# Side-chain changes in a minibinder against a Euzebya PRC-barrel protein

The site on this PRC-barrel domain-containing protein from Euzebya posed a problem of mixed chemistry. Aspartates and a glutamate lay among arginines, isoleucines and a tryptophan, so a binder had to cover greasy side chains while accommodating charges of both signs.

Target sequence: MSAITERTDIARIIQTRPEQLKDFTVKAIDGEAGHVSGHQDEVDDRHLVVHAGGRFFGKDLVIEVDAIDRVDPENQEIHVDRIVDWVKSSPRLGA

Starting binder, 91 residues: QNIVGMSIQFGKRRPIRMRVDPDDEHDKKLFVKQLSVLFKKAAKEGLKPEKLEIRPETPGMSRKEAIAIIKEILSGSPEGKKVLKEIEKLL

Computed backbone of the complex, before any changes:
């Protein structure tokens, strides 16, 4: 299955089947930023929840779906057009 | 809040869209760093900026004002000034 690159297709997955993206690796342009959280029901379809920082010290961060460049289901990856620091500086879930 | 949007297209690739809050010093630094990384990566791949769109994300701000804000942010560091030189023809 090839990567999903069209913005309308990416938005549709998040809108209709966000649970399918759970635990996908979030890849920034300069490294791995985290993994898709299971808390997608706590945000609207314009946002993605990313868990960053490891198991005990991690935090759930909210990023805009516009940052997503492509979704790669075969490798369970989401690629964003942002740096790791941008992802890690995003608002915390519930903030 | 005076959020400014920027869309930049390297070569024929899909445009990359970003936003910056000019009243947030941390956000401005991230914006400059992110652009710097993007430009270095594009240059490594032989790509040049081909299109640039700057627009206000809040009502009442003109496109001219949004451009002035971006120029001011980029002028605040040597890293940002290099980016500004790369895009000034597109402004």
């Amino acid at each position: 299955m090839s990567a999903i690159t069209e913005r309308t297709d990416i938005a549709r997955i998040i809108q209709t089947r966000p649970e399918q993206l759970k635990d996908f690796t979030v890849k920034a342009i300069d490294g791995e930023a985290g993994h898709v959280s299971g808390h997608q029901d706590e945000v609207d379809d314009r946002h993605l929840v990313v868990h960053a920082g490891g198991r005990f010290f991690g935090k759930d961060l909210v990023i805009e779906v516009d940052a997503i460049d492509r979704v790669d289901p075969e490798n369970q990856e989401i690629h964003v057009d942002r740096i790791v620091d941008w992802v890690k500086s995003s608002p915390r879930l519930g903030a | 809040q005076n959020i400014v949007g920027m869309s930049i297209q390297f070569g024929k690739r899909r445009p990359i869209r970003m936003r910056v809050d000019p009243d947030d010093e941390h956000d401005k630094k991230l914006f400059v760093k992110q652009l710097s990384v993007l430009f270095k990566k594009a240059a490594k791949e032989g790509l040049k900026p081909e299109k640039l769109e700057i627009r206000p994300e809040t009502p009442g701000m003109s496109r001219k004002e949004a451009i002035a804000i971006i120029k001011e942010i980029l002028s605040g560091s040597p890293e940002g000034k290099k980016v500004l030189k790369e895009i000034e023809k597109l402004l």

All structures and binding effects here were predicted by scoring computer-built interfaces; nothing was measured.

The binder met the target through its second strand, the preceding loop and its first helix. A script chose the changes, and each variant was compared with the baseline, the best design up to that point. Target residues are marked as such; all others are the binder's.

## R19K, L30N and K41T

Arg19 on the strand formed a salt bridge with target Glu64. On the helix, Leu30 lay against target Asp85 and Trp86, while Lys41 grazed target Ile29. Changing all three greatly reduced predicted binding, leaving no reliable pose. Putting polar asparagine beside the tryptophan may have been costly, but this variant could not separate the changes.

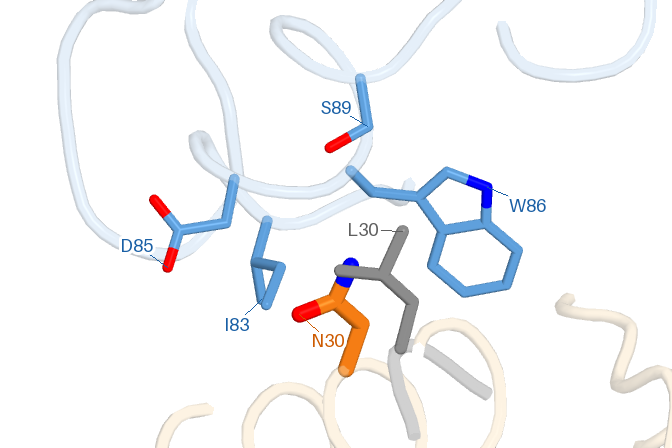
L30N near target Ile83, Asp85, Trp86 and Ser89, with the old side chain gray, the new one orange and target residues blue. Each close-up shows one of several predicted models, with close polar atoms joined by dashes; a bond that most other predictions lack is treated as absent in the text.

## Q34S

Gln34, on the helix, rested against target Arg82 and Ile83 and hydrogen-bonded to the latter's backbone. With serine, predicted binding was essentially unchanged. The shorter side chain kept only the packing on target Ile83, suggesting that glutamine's other contacts were worth little. The baseline kept Gln34.

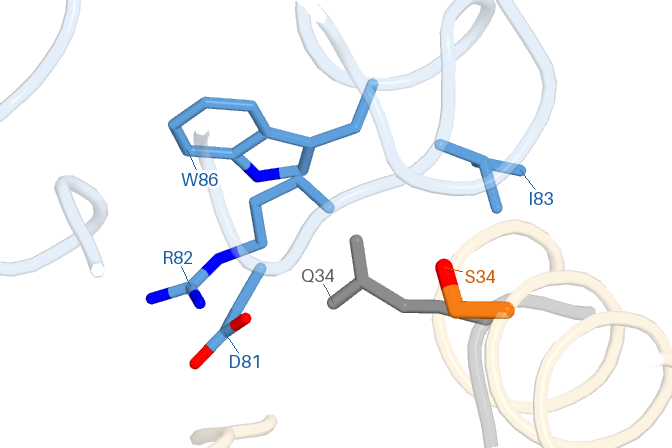
Q34S with target Asp81, Arg82, Ile83 and Trp86.

## K41V

Lys41 had only a glancing contact with target Ile29. Valine was predicted to be harmless, but was not adopted. It barely reached the same residue, so its hydrophobic surface probably went unused. Elsewhere, Arg17 lost its salt bridge to target Asp66, and Arg14 its packing on target Asp69.

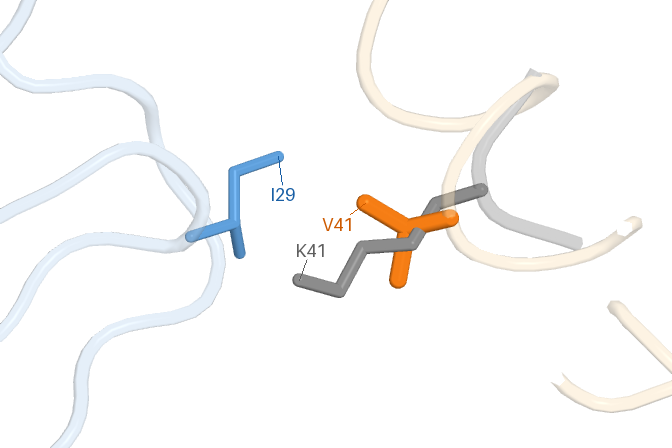
K41V beside target Ile29.

## E45K

Glu45, farther along the helix, had no consistent target contact. Reversing its charge left predicted binding about the same, and Glu45 stayed. Lysine found no partner either, presumably being too distant, although Arg14 stopped packing on target Arg7.

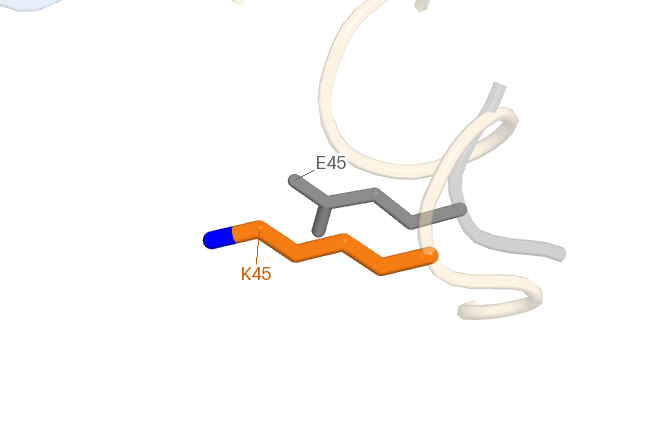
E45K, with no target residue close enough to draw.

## V37F

Val37 on the helix sat against target Ile29 and Ile83. Predicted binding was roughly unchanged with phenylalanine. The ring kept both contacts and also reached target Asp30, so there was apparently room for it, but the baseline retained valine.

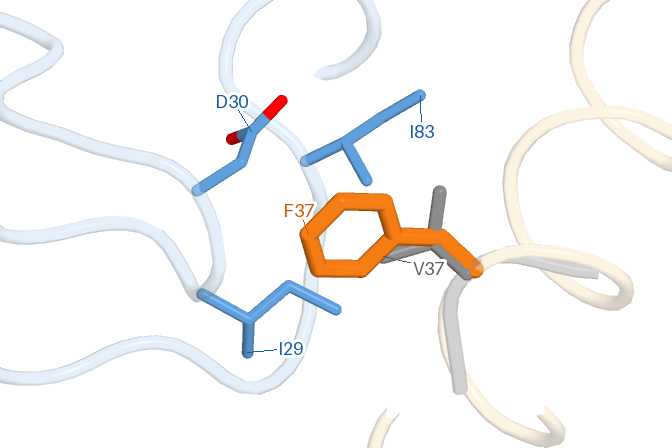
V37F with target Ile29, Asp30 and Ile83.

## I16D

Ile16 on the strand packed against target Asp81. Aspartate reduced predicted binding and was dropped. It put one carboxylate near another, making repulsion a likely cause. Gln34 gained a hydrogen bond to the backbone of target Asp81, but Arg14 lost its packing on target Arg7 and Arg17 its salt bridge.

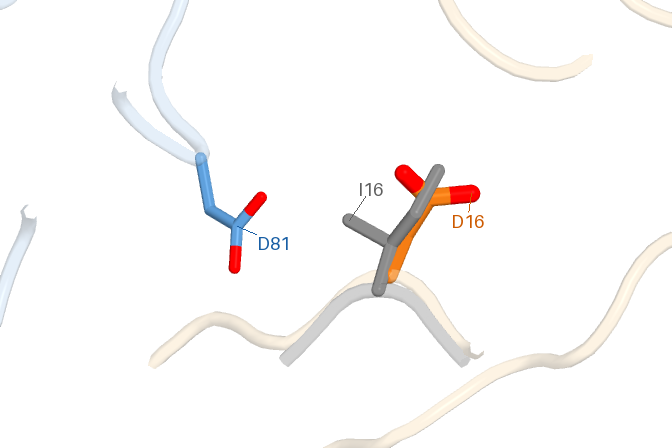
I16D near target Asp81, with the old binder laid onto the new pose.

## L30A

Leu30 covered parts of target Asp85 and Trp86. Trimming it to alanine was predicted to be very harmful, and no dependable pose emerged. As the only change, it singled out this leucine: a methyl group probably could not replace its nonpolar bulk against the tryptophan.

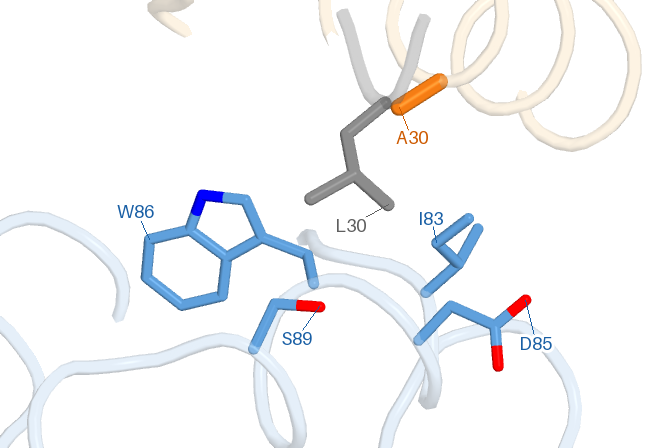
L30A with target Ile83, Asp85, Trp86 and Ser89.

## H26N

His26 on the helix hydrogen-bonded to target Ser89. Asparagine was predicted to be harmless, though the baseline kept histidine. The new residue made no lasting contact, and Arg17's salt bridge also disappeared, so both interactions seemed dispensable.

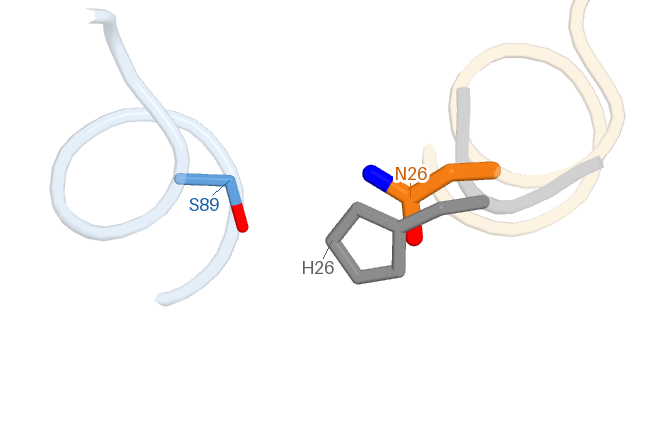
H26N near target Ser89.

## P15L, R17L and R19E

The backbone of loop residue Pro15 hydrogen-bonded to target Arg7. Arg17, also near that arginine, paired with target Asp66 and made a backbone hydrogen bond to target Arg82. Arg19 paired with target Glu64. Together, the changes sharply reduced predicted binding, and no trustworthy pose was found. Removing two positive charges and adding a negative one plausibly mismatched this acidic patch, although losing proline may also have mattered.

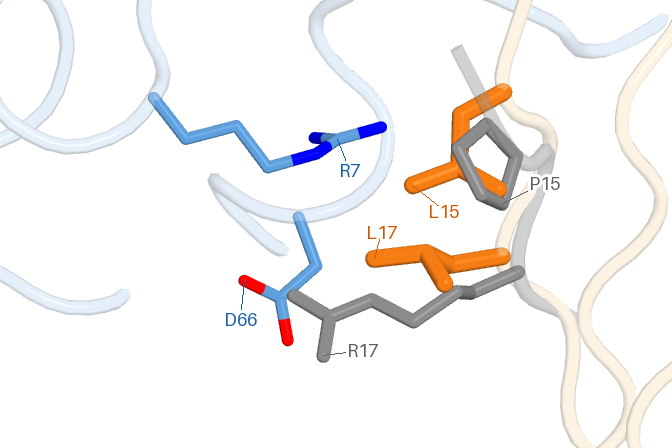
R17L and P15L with target Arg7 and Asp66.

## R14H

Arg14 in the loop packed on target Arg7, despite their like charges, and on target Asp69. It also formed a salt bridge with that aspartate and hydrogen bonds to the backbone of target Ile68 and Asp69. Histidine left predicted binding about level and was not retained. It merely brushed target Thr5 and Glu6. Perhaps relief from repulsion offset the lost bonds; a long contact list did not make a residue essential.

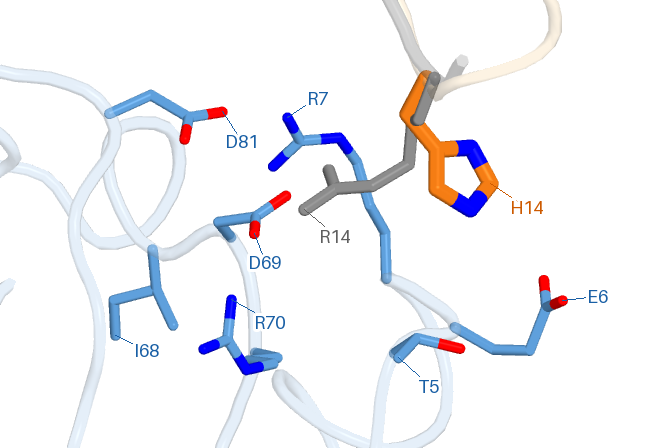
R14H with target Thr5, Glu6, Arg7, Ile68 and Asp69.

## Q34D

Gln34 offered a neutral amide to target Arg82 and Ile83. Aspartate improved predicted binding and entered the baseline. It preserved the packing and backbone hydrogen bond while adding a salt bridge to target Arg82, the likely source of the gain. Met18 now packed on that arginine too, and Arg14 shifted from target Asp69 to target Asp81 and the backbone of target Asp66.

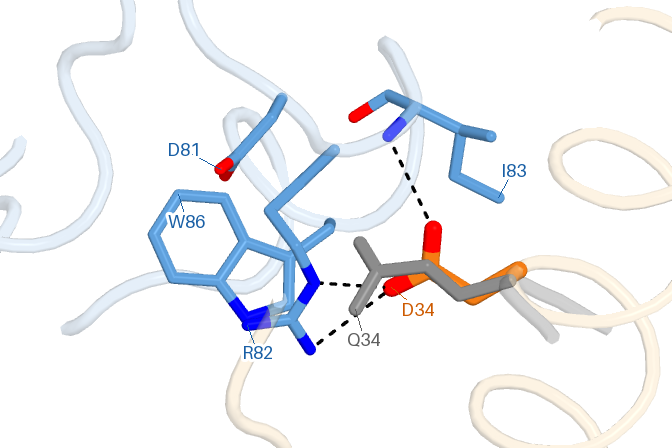
Q34D with target Asp81, Arg82, Ile83 and Trp86.

## V37F with Asp34 present

Val37 still touched target Ile29 and Ile83. This time phenylalanine was predicted to be helpful, and it was carried forward. The ring again added target Asp30, so the contacts did not explain the different outcome. Possibly Asp34 held the helix where the extra packing counted for more.

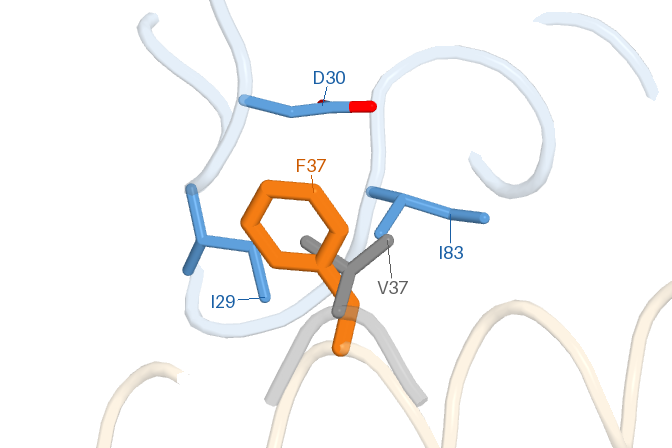
V37F among target Ile29, Asp30 and Ile83.

## R17P, H26K and L38Q

Arg17 had its salt bridge to target Asp66 and backbone bond to target Arg82. His26 scarcely touched target Ser89, and Leu38 on the helix lay against target Ile29. Predicted binding improved, and all three changes joined the baseline.

Pro17 packed on target Asp66, while Lys26 had no steady partner. Gln38 kept leucine's contact and added a hydrogen bond to the backbone of target Asp81. That bond or a stiffer strand may have helped, but no change could be credited alone. The gain came despite Arg14 losing a salt bridge to target Asp66 and Asp34 losing its backbone bond to target Ile83.

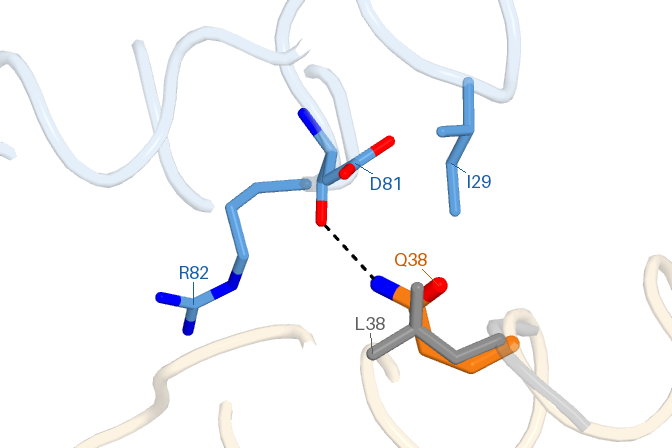
L38Q with target Ile29, Asp81 and Arg82.

## R14K, L30A and K41Q

Arg14 now packed on target Arg7, paired with target Asp81 and bonded to the backbone of target Asp66 and Ile68. Leu30 still met target Asp85 and Trp86, and Lys41 rested on target Ile29. The combination was predicted to be severely harmful, with no credible pose. L30A had done the same alone, making it the leading suspect.

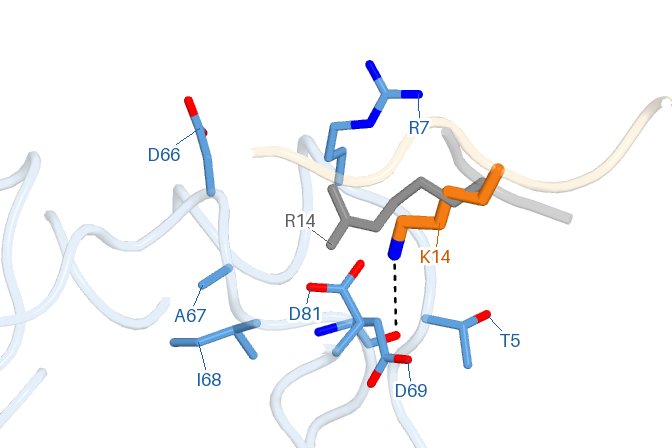
R14K with target Arg7, Asp66, Ile68 and Asp81.

## I16Y, F37Q and Q38Y

Ile16 touched target Asp81, Phe37 covered target Ile29, Asp30 and Ile83, and Gln38 linked target Ile29 with the backbone of target Asp81. Replacing them strongly reduced predicted binding.

Tyr16 packed on and hydrogen-bonded to target Asp81 and Arg82, and Arg13 gained salt bridges to target Asp69 and Asp81. However, Gln37 reached only target Ile83, and Tyr38 packed on target Ile29 and Asp81 without the hydrogen bond. The new polar contacts may not have repaid the loss of Phe37's ring, though the effects were entangled.

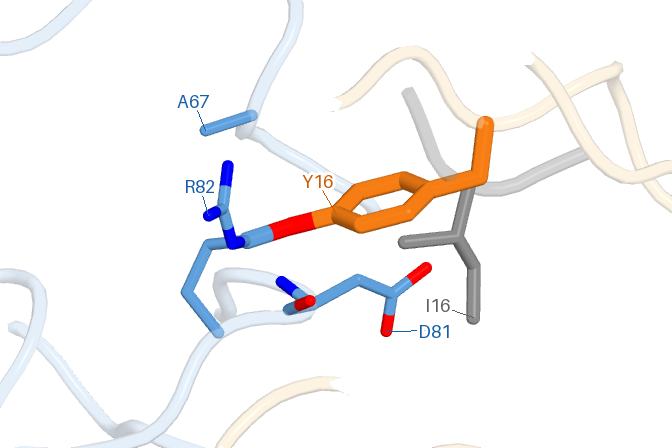
I16Y with target Ala67, Asp81 and Arg82.

## D34Q

Asp34 packed on target Arg82 and Ile83 and formed a salt bridge with the arginine. Restoring glutamine was predicted to be very harmful. It kept the packing and hydrogen-bonded to the backbone of target Asp81 and Ile83, but the salt bridge was gone. Met18 also left target Arg82, and Arg14 left target Asp81. The charge seemed to support a wider arrangement of contacts.

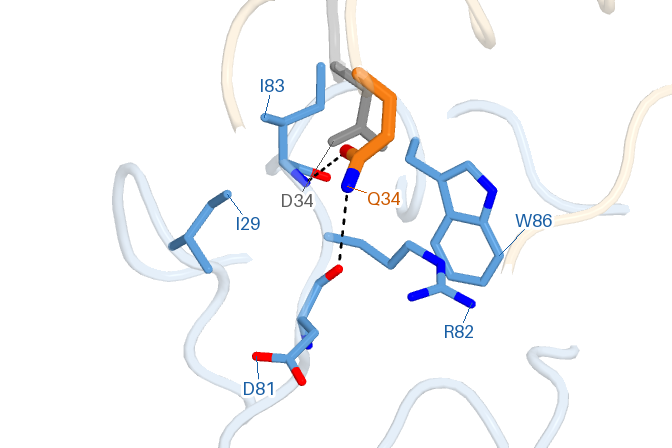
D34Q with target Asp81, Arg82 and Ile83.

## R14M, R19P and Q38N

Arg14 bonded to target Asp66, Ile68 and Asp81, Arg19 paired with target Glu64 and Asp66, and Gln38 reached target Ile29 and Asp81. Predicted binding was greatly reduced by the three substitutions. Met14 only grazed target Arg7, Pro19 had no stable contact, and the shorter Asn38 barely met target Ile29. Asp34 regained its backbone bond to target Ile83, but losing so many other polar links probably outweighed it.

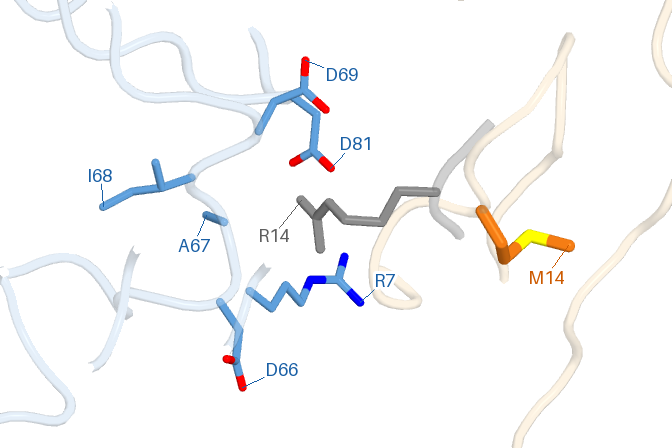
R14M with target Arg7, Asp66, Ile68 and Asp81.

## M18Q

Met18 on the strand lay against target Arg82. Glutamine reduced predicted binding drastically, and the complex had no convincing pose. The two side chains are similar in length, so nonpolar character likely mattered, either against the arginine's aliphatic stem or within the binder's own fold.

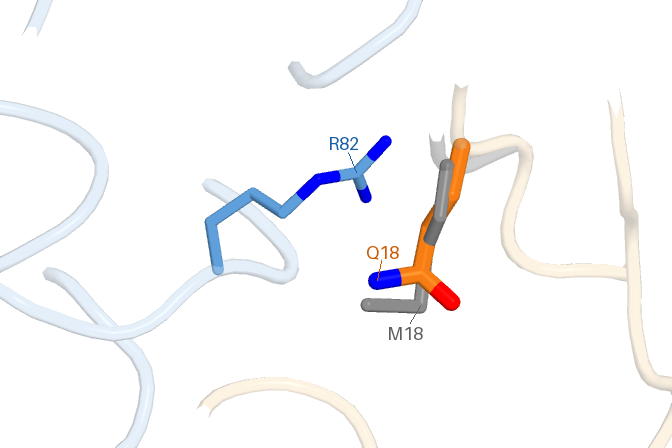
M18Q beside target Arg82.

## D34N

Asp34 presented its carboxylate to target Arg82 and packed on target Ile83. Asparagine, nearly the same shape but neutral, was predicted to be highly harmful. It kept the packing and gained a hydrogen bond to the backbone of target Ile83, yet the salt bridge and Met18's contact vanished. As with glutamine, the missing negative charge was the likeliest explanation.

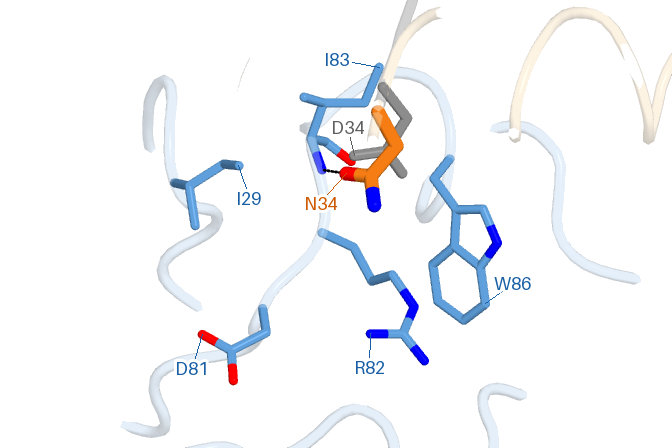
D34N with target Asp81, Arg82 and Ile83.

## What this target wants from a binder

The best design carried R17P, H26K, Q34D, V37F and L38Q. Its predicted binding was greatly improved over the start, and its interface was modelled with confidence.

Final sequence: QNIVGMSIQFGKRRPIPMRVDPDDEKDKKLFVKDLSFQFKKAAKEGLKPEKLEIRPETPGMSRKEAIAIIKEILSGSPEGKKVLKEIEKLL

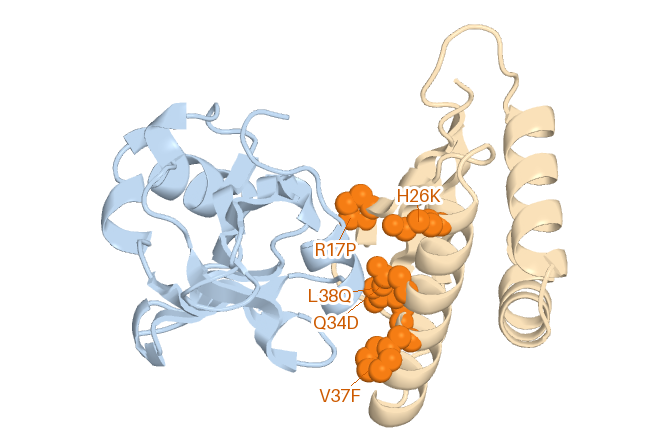
The final complex, with the target pale blue, the binder pale orange and side chains differing from the start as orange spheres.

The predictions most clearly favored aspartate at binder position 34 facing target Arg82, methionine at 18 beside it, and leucine at 30 against target Trp86. With Asp34 present, they also favored phenylalanine at 37 over target Ile29 and Ile83.

Arg14 and Arg19 supplied salt bridges to the target's acidic residues, but Arg14 was replaceable early on and Arg19 was never changed alone. Lys33 paired with target Asp85 and went untested. Pro17, Lys26 and Gln38 were supported only as a group, while positions 26, 41 and 45 tolerated the single changes tried.

The predictions argued against neutralizing Asp34, shrinking Leu30, making Met18 polar, or placing an acid at position 16 next to target Asp81.